# Changing a nanobody against a Paenibacillus thioredoxin

The target is a thiol-disulfide isomerase/thioredoxin from Paenibacillus.

Target sequence: MNRIDNQQQFQDEIAQDKYTIMKFDATWCPDCKNLDRFIGDIVSEHKDKSFFAVDSEQFDTLAEKYDVRGIPSLLVFRNGQKLDHLHSKFAKTPTQIREYLNKLAVSSAGK

Starting nanobody (VHH) sequence: QVQLVESGGGLVQPGGSLRLSCAASGFTFGYDGIQYLGWFRQAPGQGLEAVAAISPETGYTYYADSVKGRFTISRDNSKNTLYLQMNSLRAEDTAVYYCAAAPRGSYSPLRPSTYWGQGTLVTVSS

The predicted pose of the binder on its target:
């Protein structure tokens, strides 16, 4: 999963006319490290979406702006707008992440 | 009042062991306002390093690569105490060790809302 290197990149990626998933994390975060063990396979299942990791310590102003209250969190963007937020309480297992992302794909397809 | 008090530091020879304790008061480890518990250290002339962390909700742990296989983080909820078991100690483990409790909304140990202990000195020397 590619990481966000600067704030302009973050703004450019969320502006795309496709779902962009921003995963907010931190290096020391135990639940984030566990997520990293399995998220790669799930990302490969969702090639219609873009996925980026965002270091919440480096980008604390973005984390504050988008109400990141715990990590890891998945934030969903399209056309510059935050559309949805999977809070850290519900972002623990492969099943939780897969079910969440599959529901997004179904909702997008049904528009 | 939230307080964190470390103990168990001291002088030990290389290859030795120490067990650090962090007694918490003013909250319980099962309180959902605390997202992560951890140990951080600062060696002379160095910045702050995350050593180990544990998620009270999930039990998942983090260890710095430099301590993997030698240190173990654990907690005892009945005693409201966090532990760091340090085995096979090396001179480079010499540092002040801090206990930290990160509340909800904290995603950095440097945020003002993080609770810190006073630190306990560990010296590994012949």
């Amino acid at each position: 999963m590619n990481r966000i290197d600067n704030q302009q990149q973050f703004q450019d990626e969320i502006a795309q006319d496709k779902y962009t998933i921003m995963k907010f994390d931190a290096t020391w975060c135990p639940d984030c490290k566990n997520l990293d063990r399995f998220i790669g396979d799930i990302v490969s299942e969702h090639k219609d979406k873009s996925f980026f990791a965002v270091d919440s310590e480096q980008f604390d102003t973005l984390a504050e702006k988008y109400d990141v209250r715990g990590i890891p969190s998945l934030l969903v963007f399209r056309n510059g707008q935050k559309l949805d937020h999977l809070h850290s309480k519900f972002a623990k297992t492969p099943t939780q992440i897969r079910e969440y992302l599959n529901k997004l794909a179904v909702s997008s397809a049904g528009k | 009042q939230v307080q964190l008090v470390e103990s168990g530091g001291g002088l030990v020879q290389p290859g030795g062991s120490l067990r650090l304790s962090c007694a918490a008061s003013g909250f319980t480890f099962g309180y959902d306002g605390i997202q992560y518990l951890g140990w951080f250290r600062q060696a002379p002339g160095q910045g702050l390093e995350a050593v180990a962390a544990i998620s009270p909700e999930t039990g998942y742990t983090y260890y710095a690569d430099s301590v993997k296989g030698r240190f173990t983080i654990s907690r005892d909820n009945s005693k409201n105490t966090l532990y760091l078991q340090m085995n096979s100690l090396r001179a480079e483990d010499t540092a002040v060790y801090y206990c930290a409790a990160a509340p909800r909304g904290s995603y950095s140990p440097l945020r003002p809302s993080t609770y810190w202990g006073q630190g306990t000195l560990v010296t590994v020397s012949s």

The site surrounds the target's Trp28, Cys29, Pro30 and Asp31. It also takes in an acidic patch (Glu57, Asp60, Glu64), the loop from Val68 to Pro72, and Ser88 and Lys92. Residues are numbered sequentially along each chain, not by an antibody scheme.

All structures and binding outcomes here are computed, with nothing measured. Each trial changes the template, meaning the best binder so far.

## Trial 1: Ser55 to Arg, Gly105 to Pro

Q: Do these changes favour or disfavour binding?

A: They strongly disfavour predicted binding. In the template, Ser55 in CDR2 hydrogen-bonds to target Asp31, and Gly105 in CDR3 pairs backbones with target Arg69. The variant cannot be placed reliably. Arginine may crowd the site, or proline may distort the loop.

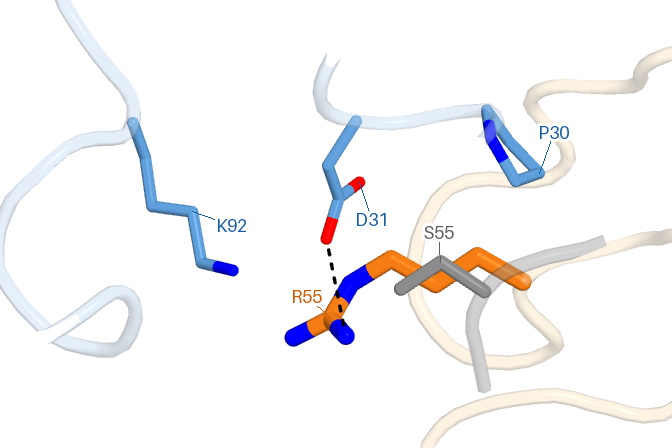
Ser55 to Arg, with the old side chain gray, the new one orange, and target Pro30, Asp31 and Lys92 blue. Each close-up shows one of several predicted models, with close polar atoms joined by dashes; the text follows the consensus of the predictions, so the two can differ.

## Trial 2: Gln35 to Glu, Tyr60 to Asn

Q: Does this variant gain or lose affinity?

A: It gains a great deal of predicted affinity and becomes the template. Glu35 in CDR1 keeps glutamine's hydrogen bond to target Ser88 and adds a salt bridge to Lys92, which also bonds to binder Tyr36. Asn60 in CDR2 hydrogen-bonds to target Asp31, whereas tyrosine bonds to Asn34. Either change could contribute.

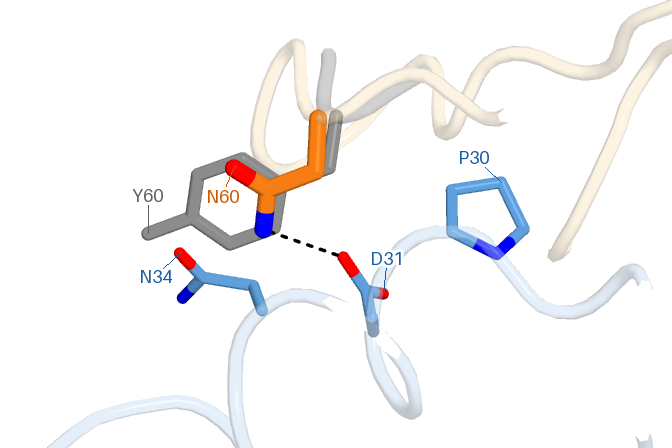
Tyr60 to Asn beside target Pro30, Asp31 and Asn34.

## Trial 3: Ala53 to Leu, Ser55 to Lys

Q: Is this CDR2 pair an improvement?

A: No, a large regression is predicted, with no dependable binding geometry. The template's Ala53 rests on target Pro30, and its Ser55 bonds to Asp31. As in trial 1, a long cation may not fit at 55 despite the nearby acid, though neither trial isolates it.

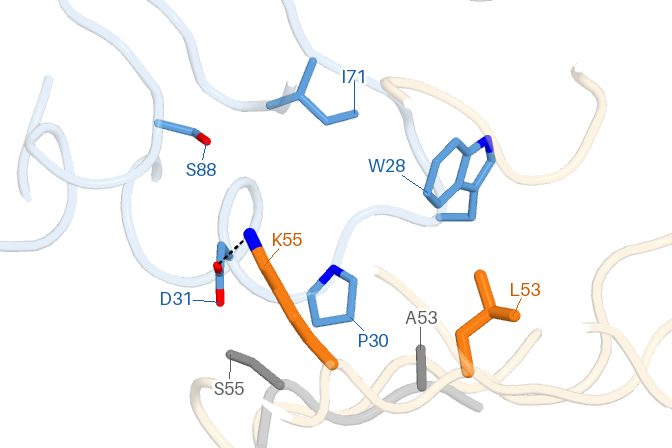
Ala53 to Leu and Ser55 to Lys near target Trp28, Pro30 and Asp31.

## Trial 4: Tyr36 to Ala, Thr61 to Ser, Tyr107 to Asn

Q: Do these changes improve affinity?

A: No, predicted affinity drops sharply. Binder Tyr36 covers target Trp28 through Asp31 and hydrogen-bonds to Asp31, Lys92 and the Ile71 backbone, while alanine only grazes Trp28. Asn107 trades tyrosine's contacts with target Ala63 and Glu64 for Ser56 and Val68. Position 61 stays marginal. Losing Tyr36 seems costliest, but the effects are not separated.

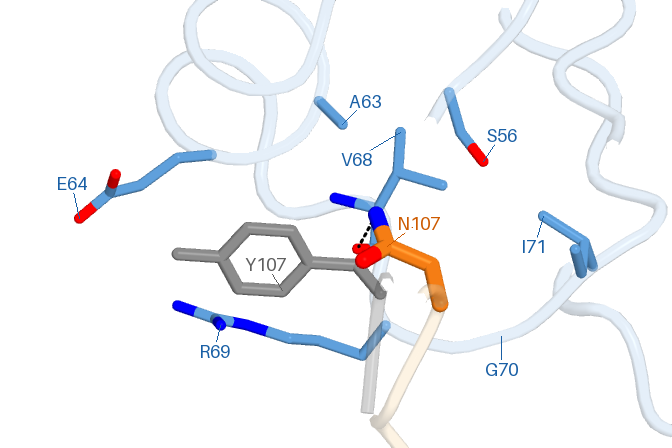
Tyr107 to Asn among target Ser56, Ala63, Glu64 and Val68.

## Trial 5: Asn60 to Tyr, Leu110 to Arg

Q: Does this pair favour binding?

A: It disfavours modelled binding. Tyr60 gives up asparagine's bond to target Asp31 for one to Asn34, and binder Tyr36 loses its bond to target Lys92. Leu110 only brushes target Glu57, and arginine finds no lasting partner to offset those losses.

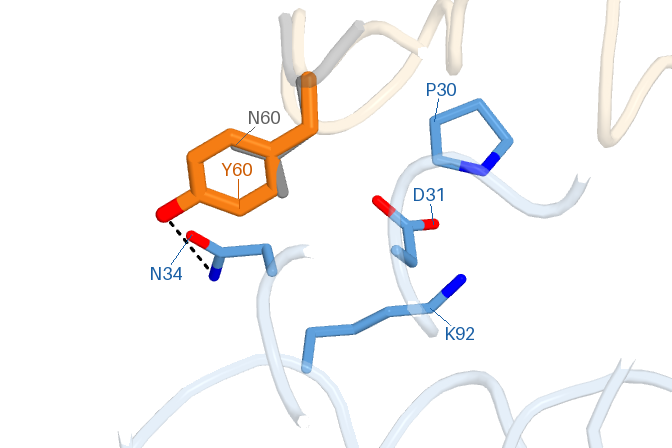
Asn60 to Tyr with target Pro30, Asp31, Asn34 and Lys92.

## Trial 6: Gly33 to Thr

Q: Is affinity gained or lost with this CDR1 change?

A: Predicted affinity is lost. Neither residue steadily touches the target, yet binder Tyr36 and Gly105 lose their bonds to target Lys92 and Arg69, respectively. Glycine may allow a loop shape that threonine resists.

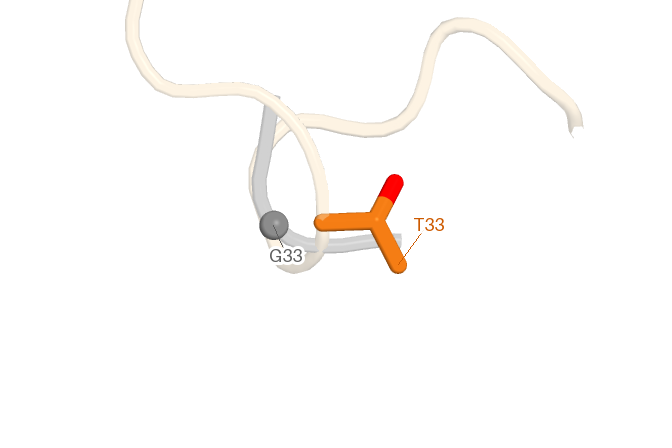
Gly33 to Thr, with no target residue near enough to draw.

## Trial 7: Asn60 to Arg, Tyr62 to Glu, Tyr107 to Arg

Q: Does this variant represent an improvement?

A: No, predicted binding regresses severely, and no trustworthy complex emerges. In the template, Asn60 bonds to target Asp31, Tyr62 lies against Thr27, Trp28, Pro30 and Lys33, and Tyr107 against Ala63 and Glu64. Three charged replacements probably disrupt too much of that fit.

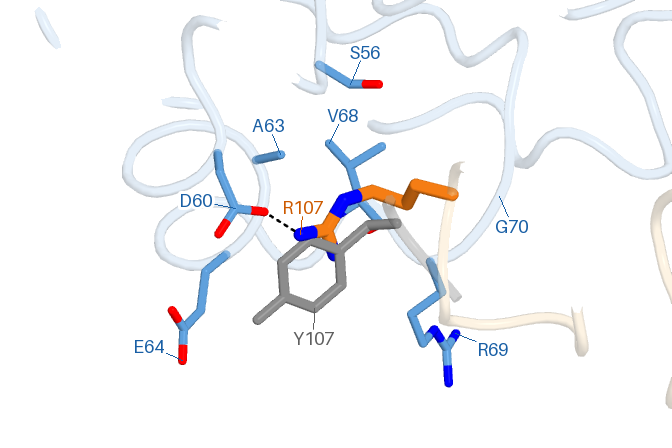
Tyr107 to Arg near target Asp60, Ala63 and Glu64.

## Trial 8: Ala102 to Ile

Q: Does this CDR3 change improve affinity?

A: Yes, computed affinity improves, and Ile102 joins the template. Alanine makes no persistent contact, whereas isoleucine reaches target Trp28, probably burying more of its hydrophobic ring.

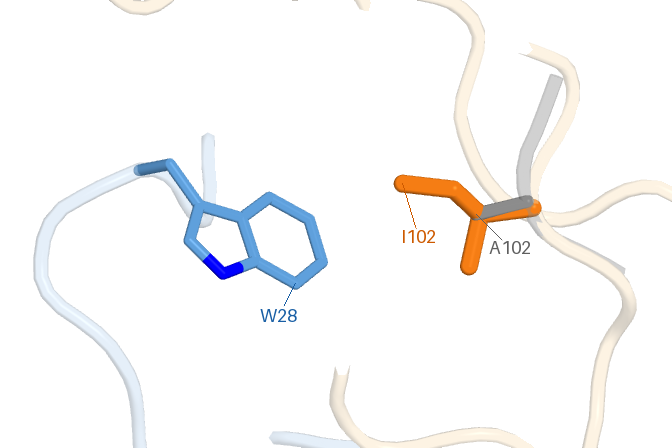
Ala102 to Ile beside target Trp28.

## Trial 9: Glu35 to Gln, Ser108 to Thr

Q: Is binding favoured or disfavoured by these changes?

A: Predicted binding is heavily disfavoured. Neutral Gln35 bonds to the target's Ile71 backbone in place of Ser88 and Lys92, and binder Tyr36 also lets go of Lys92. Thr108 keeps serine's contacts with target Glu57, so the missing salt bridge is the likelier cause.

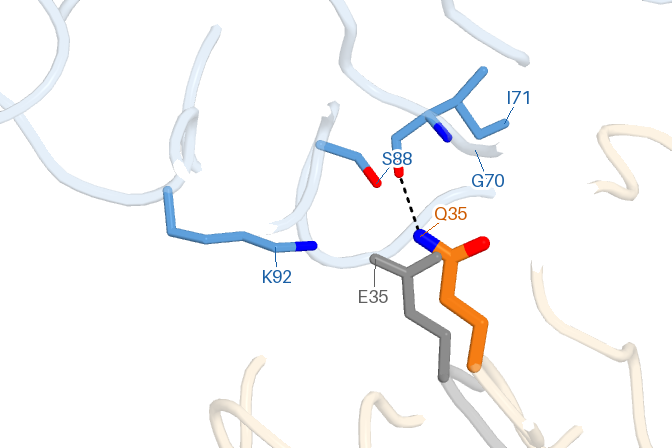
Glu35 to Gln with target Gly70, Ile71, Ser88 and Lys92.

## Trial 10: Glu35 to Gln, Asn60 to Tyr

Q: Does restoring both starting residues gain or lose affinity?

A: It loses much predicted affinity, mirroring trial 2. Gln35 retains the bond to target Ser88 this time but lacks the Lys92 salt bridge, and Tyr60 again bonds to target Asn34 instead of Asp31. The Ser88 bond alone appears insufficient.

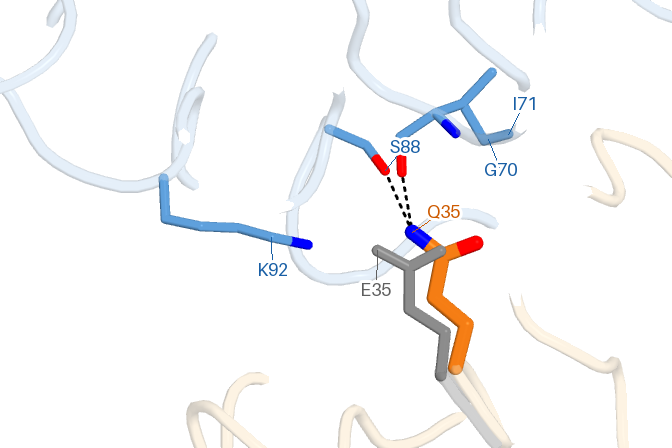
Glu35 to Gln near target Ile71, Ser88 and Lys92.

## Trial 11: Pro109 to Ile

Q: Is this CDR3 change an improvement?

A: No, predicted binding is neither better nor worse, and the template stays. Both residues sit against target Trp28. Isoleucine, which unlike proline has a backbone NH, adds a backbone bond to target Glu57. Nearby, CDR3 exchanges bonds to target Arg69 for ones to Gly70 and Ser56, so gains and losses may cancel.

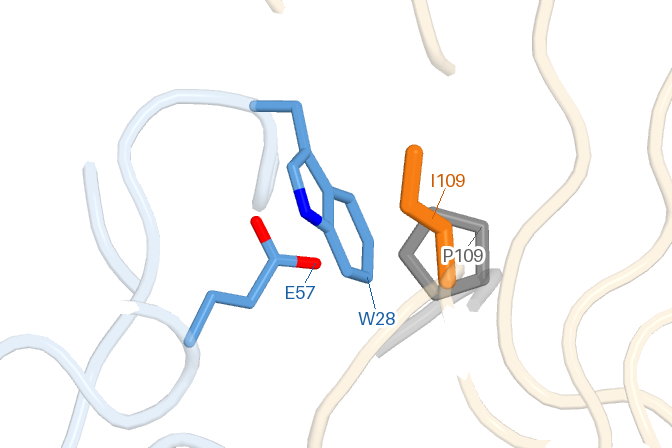
Pro109 to Ile with target Trp28 and Glu57.

## Trial 12: Ile102 to Arg

Q: Does arginine here improve affinity?

A: No, modelled affinity drops. Arg102 still lies against target Trp28 and even adds a salt bridge to Glu57, so its own contacts do not explain the result. Partly burying a charge may be costly, as may the lost backbone bond between binder Ser106 and target Arg69.

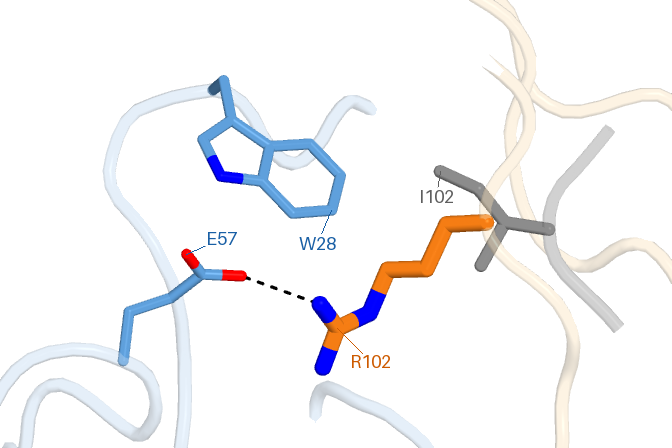
Ile102 to Arg beside target Trp28 and Glu57.

## Trial 13: Tyr31 to Pro, Pro109 to Ile, Leu110 to Arg

Q: Does this combination favour or disfavour binding?

A: It favours predicted binding, and all three changes enter the template. Where leucine has no stable contact, Arg110 forms salt bridges with target Glu57 and Asp60. Ile109 repeats its trial 11 contacts, and binder position 31 stays off the interface. Ile109 alone is neutral, and Arg110 finds no partner next to Pro109 in trial 5, so replacing that proline may let arginine reach the acids. Pro31 could also help indirectly.

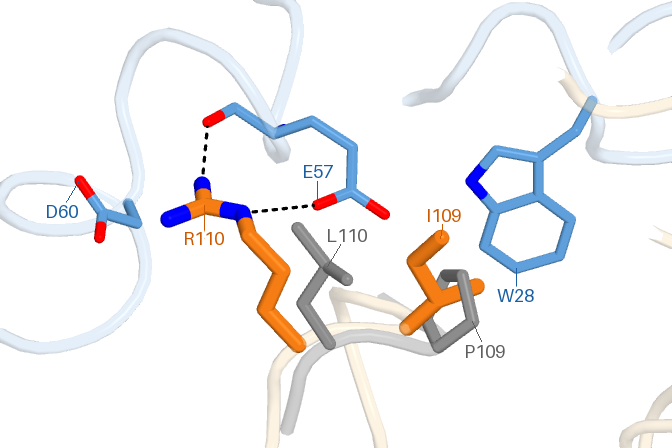
Pro109 to Ile and Leu110 to Arg with target Trp28, Glu57 and Asp60.

## Trial 14: Glu35 to Ser, Ser108 to Asp

Q: Does the variant gain or lose affinity?

A: It is predicted to lose affinity. Short Ser35 no longer reaches target Ser88 or Lys92. Asp108 replaces a hydrogen bond to target Glu57 with a negative charge close to Glu57 and Asp60. Both plausibly hurt.

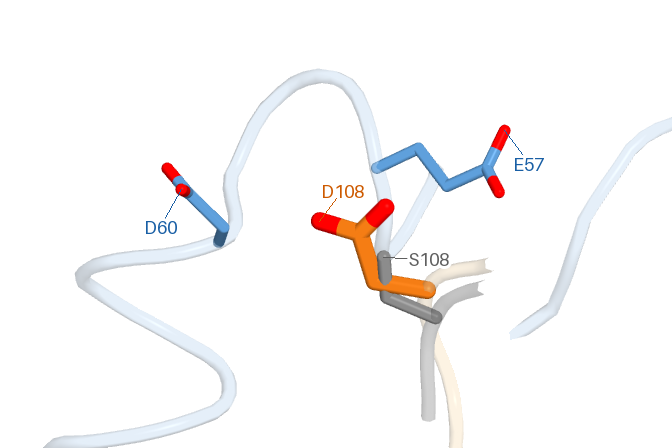
Ser108 to Asp near target Glu57 and Asp60.

## Trial 15: Ala53 to Ile, Tyr62 to Gln

Q: Do these changes amount to an improvement?

A: No, computed binding is about the same, and the template stays. Ile53 keeps alanine's contact with target Pro30 and adds Trp28. Gln62 loses target Thr27 but retains Trp28, Pro30 and Lys33. Both may be tolerated, or one may offset the other.

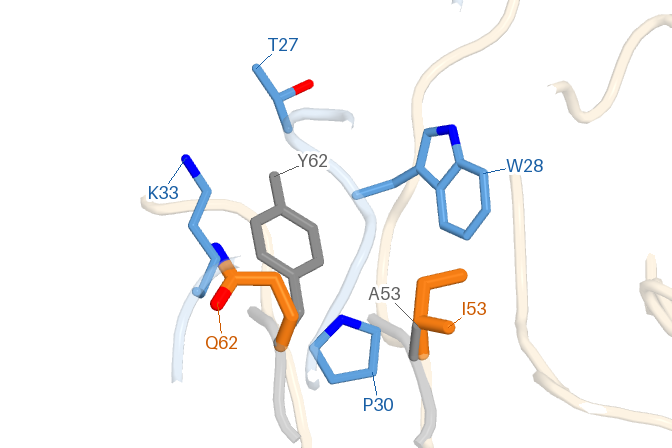
Ala53 to Ile and Tyr62 to Gln with target Thr27, Trp28, Pro30 and Lys33.

## Trial 16: Asn60 to Gln, Ile102 to Tyr

Q: Does affinity improve with this pair?

A: No, expected affinity drops. The longer Gln60 still touches target Pro30 and Asn34 but misses the Asp31 bond. Tyr102 keeps target Trp28 and adds Ile71. The lost bond or the bulkier ring could be responsible.

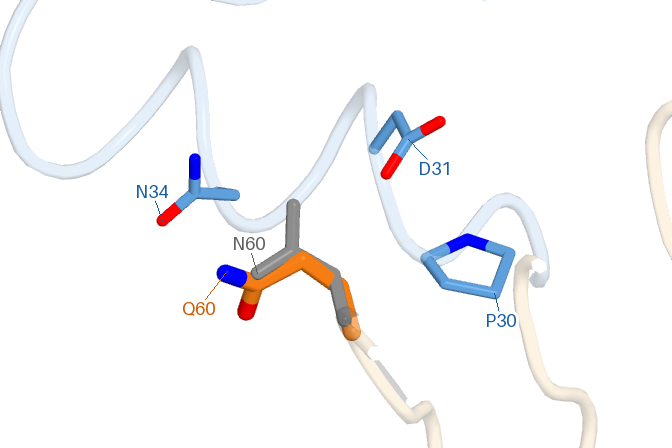
Asn60 to Gln beside target Pro30, Asp31 and Asn34.

## What this target wants from a binder

The best design comes from trial 13 and is predicted to bind far better than the start. It carries Tyr31 to Pro, Gln35 to Glu, Tyr60 to Asn, Ala102 to Ile, Pro109 to Ile and Leu110 to Arg.

Final sequence: QVQLVESGGGLVQPGGSLRLSCAASGFTFGPDGIEYLGWFRQAPGQGLEAVAAISPETGNTYYADSVKGRFTISRDNSKNTLYLQMNSLRAEDTAVYYCAAIPRGSYSIRRPSTYWGQGTLVTVSS

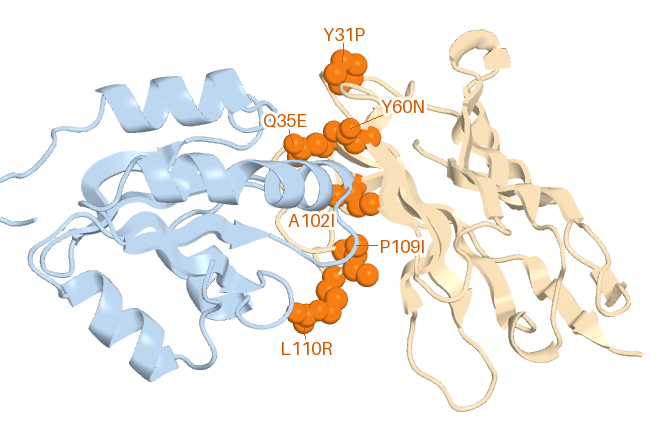
The final complex, with the target pale blue, the binder pale orange and side chains that differ from the start as orange spheres.

The predictions favour uncharged packing around target Trp28 and Pro30, supplied by binder Tyr36, Ile102 and Ile109, with some latitude at 53 and 62. At target Asp31, they favour short hydrogen-bonding partners: binder Ser55, Thr58 and Asn60.

They also favour complementary charges around this core. Binder Glu35 pairs with target Lys92, while binder Arg110 and Arg111 meet the acidic patch, supported by hydrogen bonds from Tyr107 and Ser108.

The predictions argue against threonine at binder position 33 and arginine at 102. Less certainly, since these changes come in combinations, they argue against a neutral residue at 35, long cations at 55, larger residues at 60, an acid at 108, and removing the tyrosines at 36 and 107.